Tuning a helical minibinder against an ABM domain

The starting design is a 90-residue minibinder that rests its third and fourth helices against an ABM domain-containing protein from Actinomycetota.

Target sequence: MIIRVTDTAIDPEDLERCTRMLKDHITPALASLSGSRGIEIHVRVDESHGDLVEVAVVSRWDHRDAMELAVRSDEYTDAMAELRPLFQQAPIVRIFELVD

Starting binder: SEEERFRERMAERILEALEEGKTEEFLEEFRELLEERKDEDPKEVVDELFREIARILREVGQFAESPEAVDRLEQDLENELFAFEQAAKQ

A model of the two together, with the target as the first chain:
């Protein structure tokens, strides 16, 4: 199982709007594709990022090919393009393999 | 069309960079491209290039020397787009 984490920082006043857009557009764009095993939205609470709030999209995939197809789809790309104006730092992508 | 030719040239350059492991050379070209467009609306430039890069990587990413090379290039291009947009806000 492949896990993809997209991490960025959001102005606190935009947090509710950001999470709503993620739930309304990103989650469906990633969940609708074959090999999708779950999408979560995380808001970091254990450490300050200055005046900003860290937000992450965590998605799970059967294999890397399914992940790559999803995150390069028009649906995902269009949704991310709408979200980019809210990002206060460049999004950072990390890719993990699940060890269970 | 001119847009189609531009996309095809960018795809060729990205493919070459990924196949040969010369992504730093492409990043310099990409920075020059952004500099040439600094007087345009930065949100429109970033939106256009973000979408084009996504489409290109979907088409040619499989030919990279490794999946990690694609991931690194994608992150570097994202960093460049974000820096370009931030510079316009000054």
């Amino acid at each position: 199982m492949i896990i993809r984490v997209t991490d960025t920082a959001i102005d606190p006043e935009d947090l509710e709007r950001c999470t709503r857009m993620l739930k309304d557009h990103i989650t469906p764009a990633l969940a609708s594709l074959s090999g999708s095993r779950g999408i979560e939205i995380h808001v970091r609470v254990d450490e300050s990022h200055g005046d900003l709030v860290e937000v992450a999209v965590v998605s799970r995939w059967d294999h890397r090919d399914a992940m790559e197809l999803a995150v390069r789809s028009d649906e995902y790309t269009d949704a991310m393009a709408e979200l980019r104006p809210l990002f206060q730092q460049a999004p950072i992508v990390r890719i993990f393999e699940l060890v269970d | 069309s001119e847009e189609e030719r531009f996309r095809e040239r960018m795809a060729e350059r990205i493919l070459e960079a990924l196949e040969e492991g010369k992504t730093e050379e492409f990043l310099e070209e990409f920075r020059e491209l952004l500099e040439e467009r600094k007087d345009e609306d930065p949100k429109e430039v970033v939106d256009e290039l973000f979408r084009e890069i996504a489409r290109i990587l979907r088409e040619v990413g499989q030919f990279a020397e490794s999946p990690e090379a694609v991931d690194r290039l994608e992150q570097d291009l994202e960093n460049e787009l974000f820096a370009f947009e931030q510079a316009a806000k000054q």

Helix 3 lies along the target's surface from Arg72 to Arg84, combining nonpolar packing with salt bridges to Asp74 and Asp78. Helix 4 offers acidic side chains to the target's Arg64, Arg72 and Arg84, and also reaches a neighboring loop and strand. All structures and binding effects here are model predictions, and experiments might show otherwise. Each step makes substitutions in the template, meaning the best design so far, and is judged against it.

The first step pairs R51Q with Q75N. The binder's Arg51 packs on the target's Thr77 and Asp78 and forms a salt bridge with the latter, while its Gln75 hydrogen-bonds to the target backbone at Pro91 and Val93. In this variant, the predicted hold on the target is essentially unchanged, and the template stays. Gln51 still hydrogen-bonds to Asp78, but the shorter Asn75 has no steady contact. A new salt bridge from the binder's Asp47 to the target's Arg84 may help offset the losses.

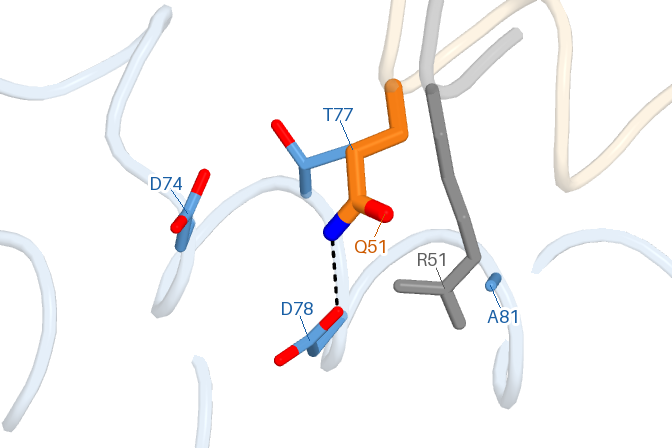
R51Q near the target's Asp74, Thr77, Asp78 and Ala81, with the old side chain gray, the new one orange and target residues blue. The close-ups each come from a single predicted structure, whose polar contacts are dashed; a bond that most other predictions lack is treated as absent in the text.

Next comes F50M, replacing a helix 3 ring that packs against the target's Thr77, Met80, Ala81 and Arg84. Predicted affinity increases, and this variant becomes the template. Met50 touches only Arg84, while the binder's Asp47 pairs with that arginine and its Ala54 shifts from the target's Thr77 to Arg72. A flexible side chain may let the helix settle more comfortably than a rigid ring does.

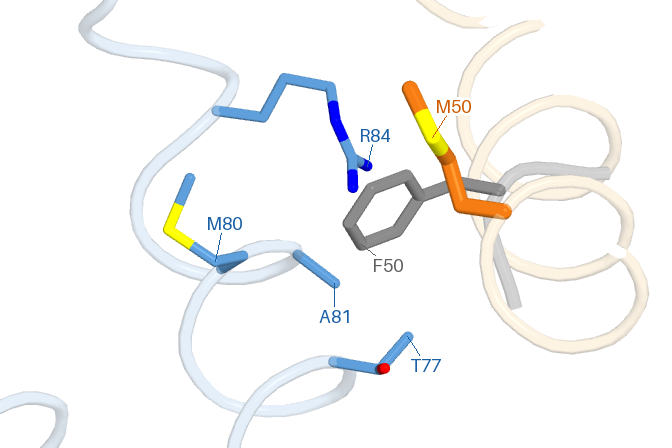
F50M with the target's Thr77, Met80, Ala81 and Arg84.

A54V, P67L and E78K arrive together. The binder's Ala54 packs on the target's Arg72 and its Pro67 on Arg64, while its Glu78 now has no steady partner. Swapping these in is expected to leave a far weaker binder, so they are dropped. No reliable bound arrangement emerges. Crowding by valine or a positive lysine near the target's arginines could be responsible, but the effects cannot be separated.

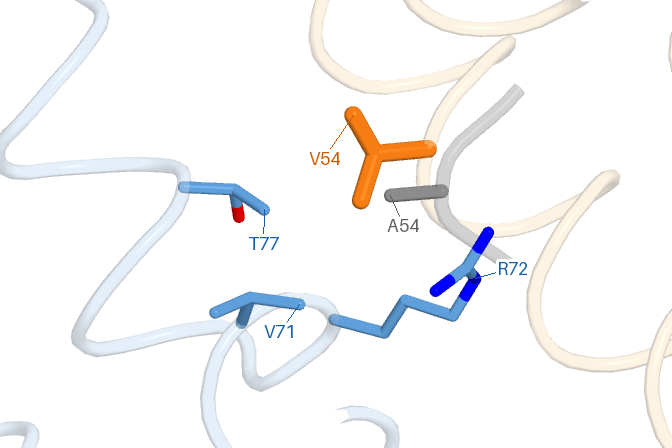
A54V with the target's Val71, Arg72 and Thr77.

The next step combines L57V, D71L and E78H. The binder's Leu57 packs on the target's Arg72, its Asp71 pairs with Arg64 while sitting near the like-charged Glu68, and its Glu78 lacks a steady contact. With these in place, modelled binding is about the same, and the template stands. Val57 still meets Arg72, Leu71 finds the target's Ile95, and His78 stays unengaged. At position 71, nonpolar packing and relief from repulsion may roughly repay the lost salt bridge.

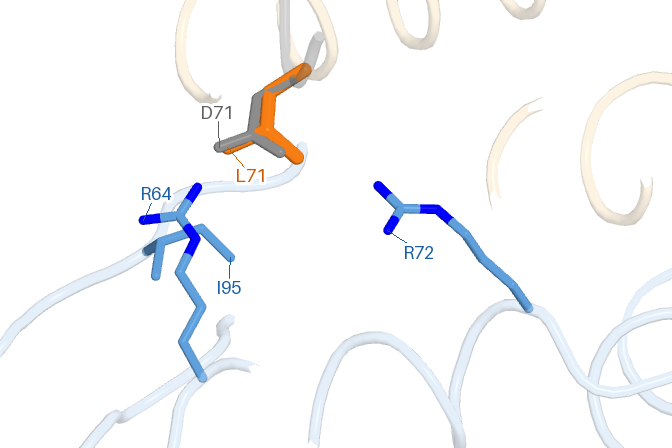
D71L with the target's Arg64, Arg72 and Ile95.

E52M changes a helix 3 residue with no steady target contact. The variant's computed hold is about the same, and it is not kept. Methionine also stays clear of the target, which probably explains why trading a charge for a nonpolar chain matters so little.

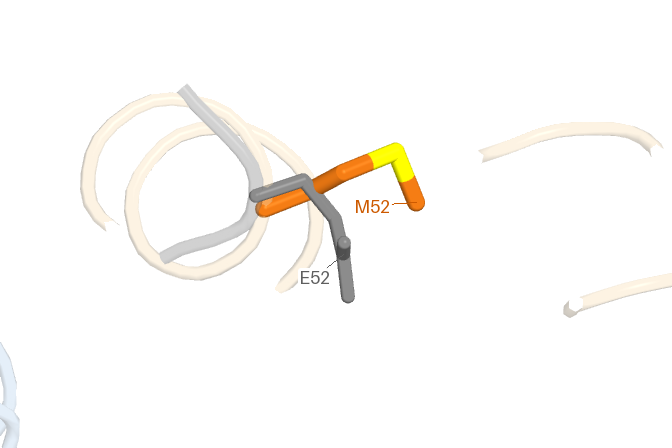
E52M, with no target residue close enough to draw.

M10L exchanges one hydrophobic residue for another in helix 1, away from the interface. Predicted affinity roughly matches the template's, so Met10 stays. Leucine makes no target contact either, and small shifts elsewhere, such as the binder's Lys43 meeting the target's Pro85, bring no clear benefit.

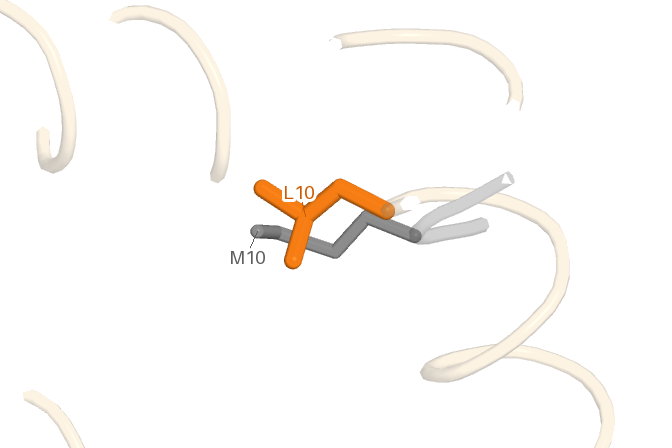
M10L, with no target residue within drawing range.

Now L57I joins V70H and E85P. The binder's Leu57 packs on the target's Arg72, its Val70 grazes the same residue, and its Glu85 just brushes Arg84. This swap is predicted to give a much weaker binder and is discarded. Ile57 keeps its packing, His70 makes only glancing contact, and Pro85 has no steady partner. The binder's Val46, Asp47 and Met50 all let go of Arg84. Proline, which lacks a backbone hydrogen-bond donor, may distort helix 4, though it is not tested alone.

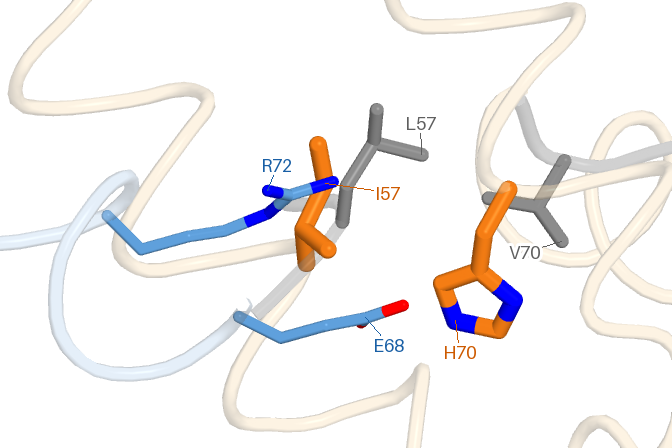
L57I and V70H with the target's Glu68 and Arg72.

D47P, R51K and A54V all fall in helix 3, where the original residues form salt bridges with the target's Arg84 and Asp78 and pack on Arg72, respectively. With them in place, computed binding is far weaker, and the template is retained. Lys51 preserves its salt bridge and Val54 touches Arg72 and Thr77, but Pro47 only grazes the target's Ala81. A mid-helix proline that also removes an ion pair is a natural suspect. Valine remains one too, since both variants carrying it fare badly.

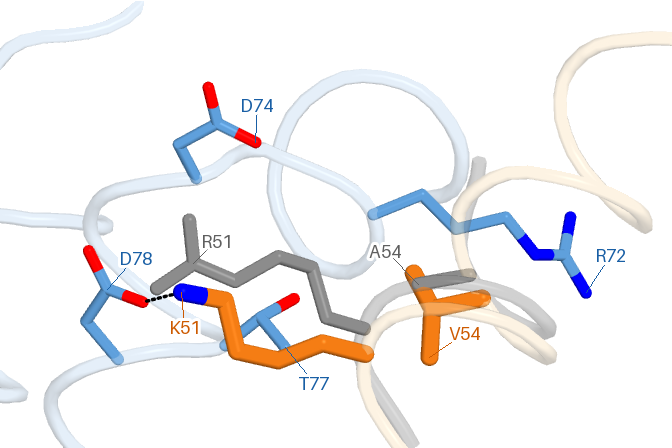
R51K and A54V with the target's Arg72, Asp74, Thr77 and Asp78.

M10L returns alongside E19K in helix 1 and E65P in a binder loop. None of these positions steadily touches the target. The predicted hold is stronger, and all three enter the template. The new residues also stay off the interface, and the shifts elsewhere resemble those with M10L alone, so contacts do not explain the gain. Proline might stiffen the loop, or lysine might improve the binder's own charge balance.

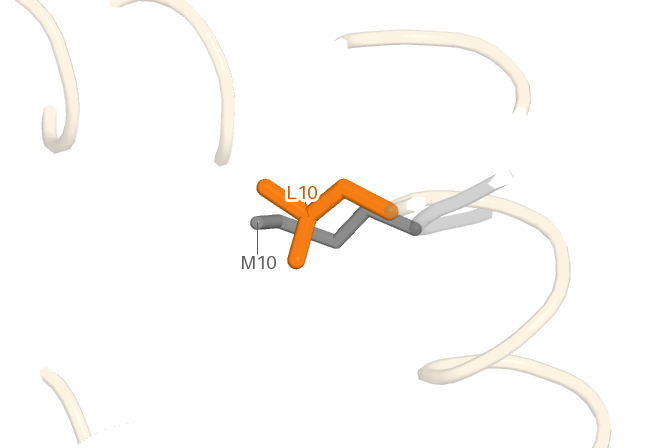
M10L, with no target residue near enough to show.

The following step makes K43Y, L57D and K89T. The binder's Lys43 hydrogen-bonds to the target's Ala81 backbone and packs on Pro85, its Leu57 rests on Arg72, and its Lys89 skims Pro85. Modelled affinity drops sharply, and the set is rejected. Tyr43 packs on the target's Arg84 and Pro85, while Thr89 has no steady contact. Asp57 gains a salt bridge to Arg72 but sits near the target's Glu68. That repulsion, plus the cost of putting a charge in leucine's place, may outweigh the new pairing.

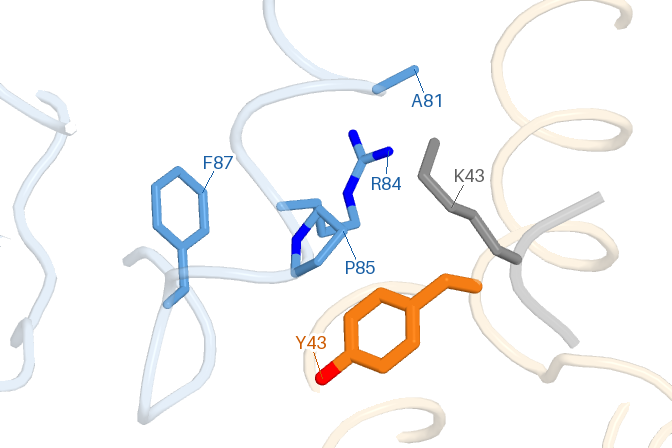
K43Y with the target's Ala81, Arg84, Pro85 and Phe87.

E74K reverses the charge of a helix 4 residue that forms a salt bridge with the target's Arg72. Swapping it in is expected to leave a far weaker binder, so glutamate stays. Lys74 loses the pairing and lies close to the target's Arg4. Attraction has apparently become repulsion in a positively charged pocket of the surface.

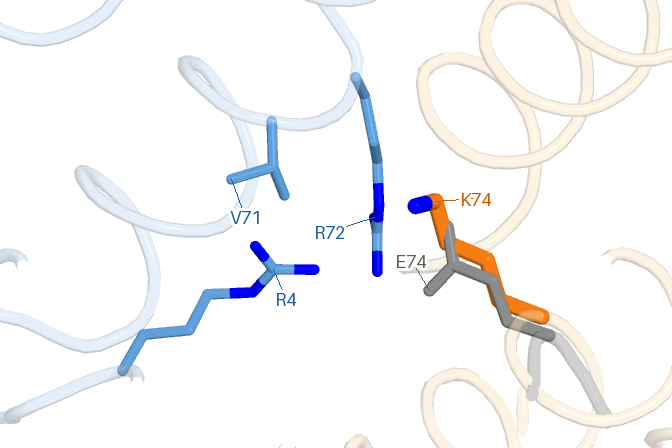
E74K with the target's Arg4, Val71 and Arg72.

Then come D47H, R51S and P67Q. The binder's Asp47 contacts the target's Ala81 and pairs with Arg84, its Arg51 touches Thr77 and bridges to Asp74 and Asp78, and its Pro67 packs on Arg64. With these changes, predicted binding is weaker, and none is kept. His47 hydrogen-bonds to the target's Asp78 and Gln67 still meets Arg64, but Ser51 hardly reaches the surface. The lost charge pairings along helix 3 are a plausible cause.

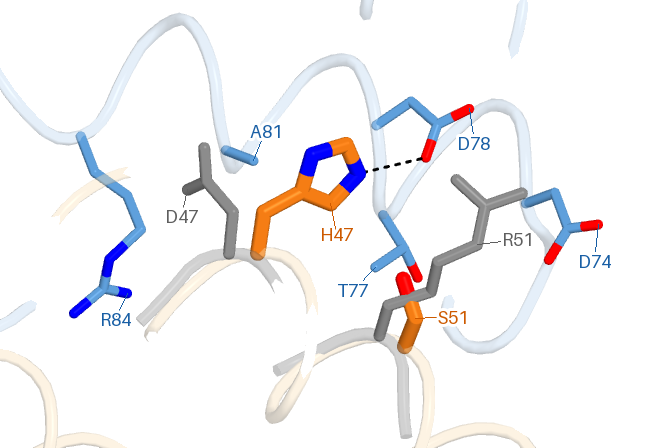
D47H and R51S with the target's Asp74, Thr77, Asp78, Ala81 and Arg84.

V46Q, R58W and D71W follow. The binder's Val46 packs on the target's Arg84, and its Asp71 pairs with Arg64 near Glu68. Its Arg58 packs on the target's Arg72, hydrogen-bonds to that residue's backbone and bridges to Asp74. The variant's computed hold is far weaker, and it is set aside. No dependable binding position is found. The tryptophans may be too bulky, or glutamine too polar for valine's place.

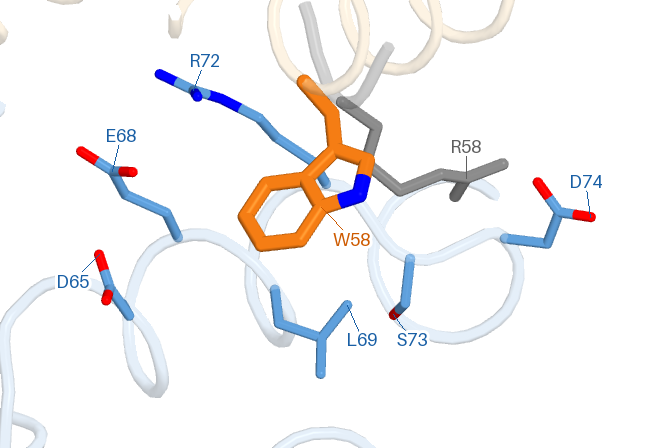
R58W laid onto the template's pose, with the target's Glu68, Leu69, Arg72 and Asp74.

E74D shortens the binder's acidic partner for the target's Arg72. Predicted affinity is roughly level with the template's, which is retained. The aspartate only brushes Arg72, so the salt bridge itself looks dispensable. Read beside E74K, this suggests that avoiding positive charge matters more here than exact reach.

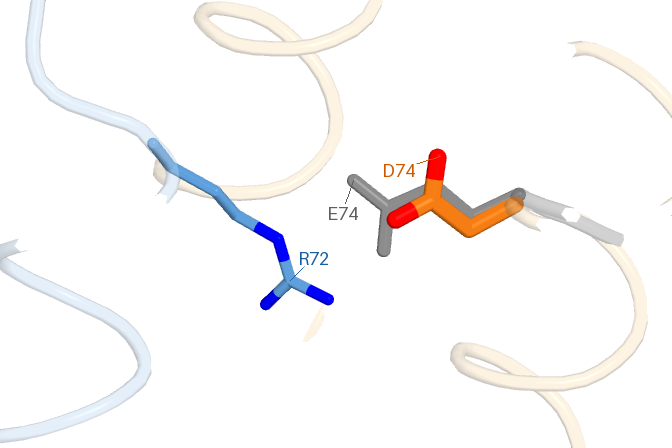
E74D with the target's Arg72.

Q75K and F82I alter helix 4. The binder's Gln75 hydrogen-bonds to the target backbone at Pro91 and Val93, and its Phe82 lies against the loop from Phe87 to Ala90. The swap is predicted to make a much weaker binder and is not adopted. The model cannot place this variant with confidence. Since an earlier variant tolerated losing the glutamine's bonds, the missing aromatic ring or the added charge seems a likelier cause.

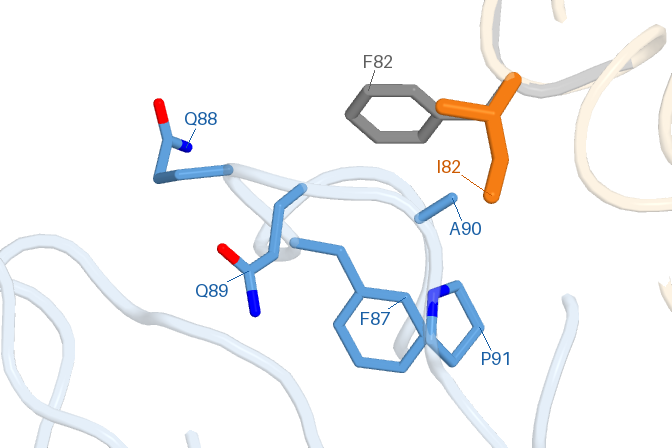
F82I laid onto the template's pose, with the target's loop from Phe87 to Pro91.

R58I is paired with E78Q. The binder's Arg58 has its packing and backbone bond at the target's Arg72 and its salt bridge to Asp74, while the binder's Glu78 packs on Pro91. With both in place, modelled binding is stronger, giving a new template. Ile58 keeps only the Arg72 packing, and Gln78 has no steady contact. The binder's Asp71 and Glu85 gain salt bridges to the target's Arg72 and Arg84, respectively. Removing a positive charge beside Arg72 may help, but neither substitution can be credited alone.

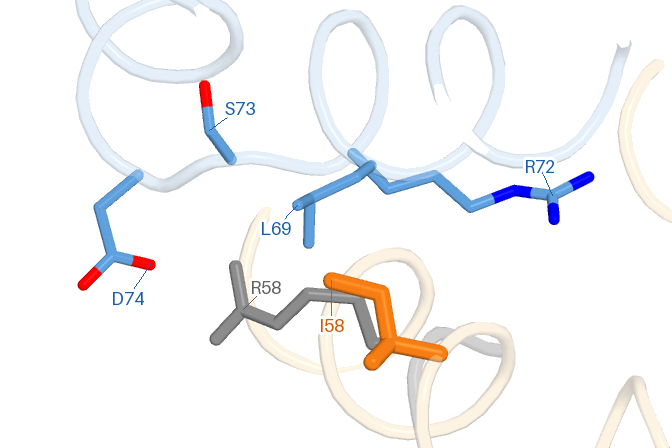
R58I with the target's Leu69, Arg72, Ser73 and Asp74.

R51N replaces the binder arginine that pairs with the target's Asp78. The predicted hold is weaker, so Arg51 stays. Asparagine hydrogen-bonds to the target's Thr77 instead, and the salt bridges just gained disappear. Reach may be the issue, since glutamine and lysine both still engage Asp78, whereas serine and asparagine fall short.

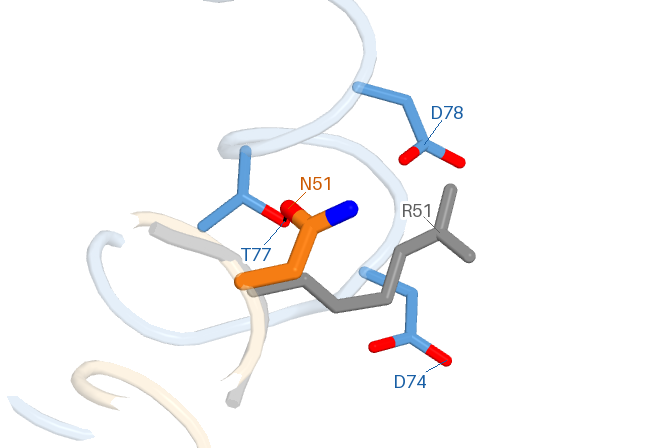
R51N with the target's Asp74, Thr77 and Asp78.

Another step combines V46E, A54S and N79H. The binder's Val46 and Ala54 pack on the target's Arg84 and Arg72, respectively, and its Asn79 grazes Ala90 and Pro91. Computed affinity falls steeply, and the template remains. No convincing complex forms in the model. Polar groups may suit these small packing positions poorly, even beside arginines, though histidine could also contribute.

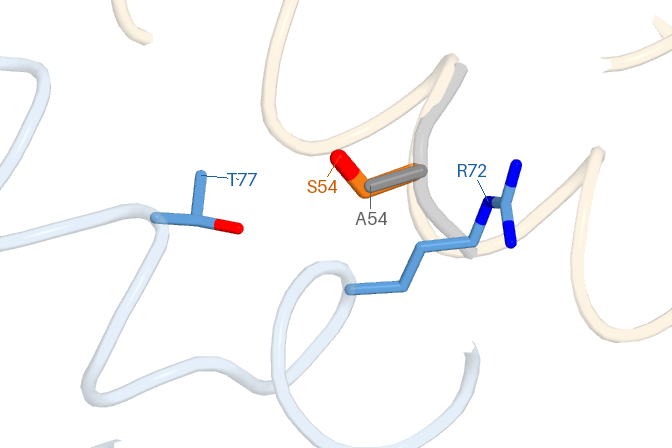
A54S with the target's Arg72 and Thr77.

The best design overall carries M10L, E19K, F50M, R58I, E65P and E78Q. It is predicted to bind far better than the start, with a confidently modelled interface.

Final binder: SEEERFRERLAERILEALKEGKTEEFLEEFRELLEERKDEDPKEVVDELMREIARILIEVGQFAPSPEAVDRLEQDLQNELFAFEQAAKQ

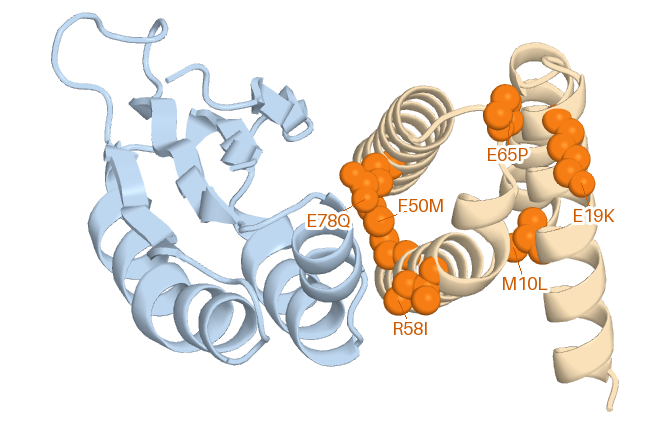
The final complex, with the target pale blue, the binder pale orange and the side chains that differ from the start as orange spheres.

For this target, the predictions favor surrounding its arginines with both nonpolar packing and acidic partners. Around the target's Arg72, the binder uses Ala54, Leu57 and Ile58 for packing, with Asp71 and Glu74 supplying charge. Around Arg84, it uses Val46, Asp47 and Glu85, and methionine is preferred to phenylalanine at nearby position 50. Its Pro67 and Asp71 meet Arg64. The target's Asp78 appears to want a long hydrogen-bond donor such as Arg51, while its Asp74 pairs with the binder's Arg55. The binder's Phe82 covers the target loop around Phe87, and its Gln75 bonds to the adjoining backbone, though those bonds seem less essential.

The clearest things to avoid are a positive charge at binder position 74 and a short side chain at 51. Evidence from combined substitutions also argues, less firmly, against new prolines within the contacting helices, polar residues at 46, 54 or 57, tryptophans at 58 and 71, and giving up the ring at 82.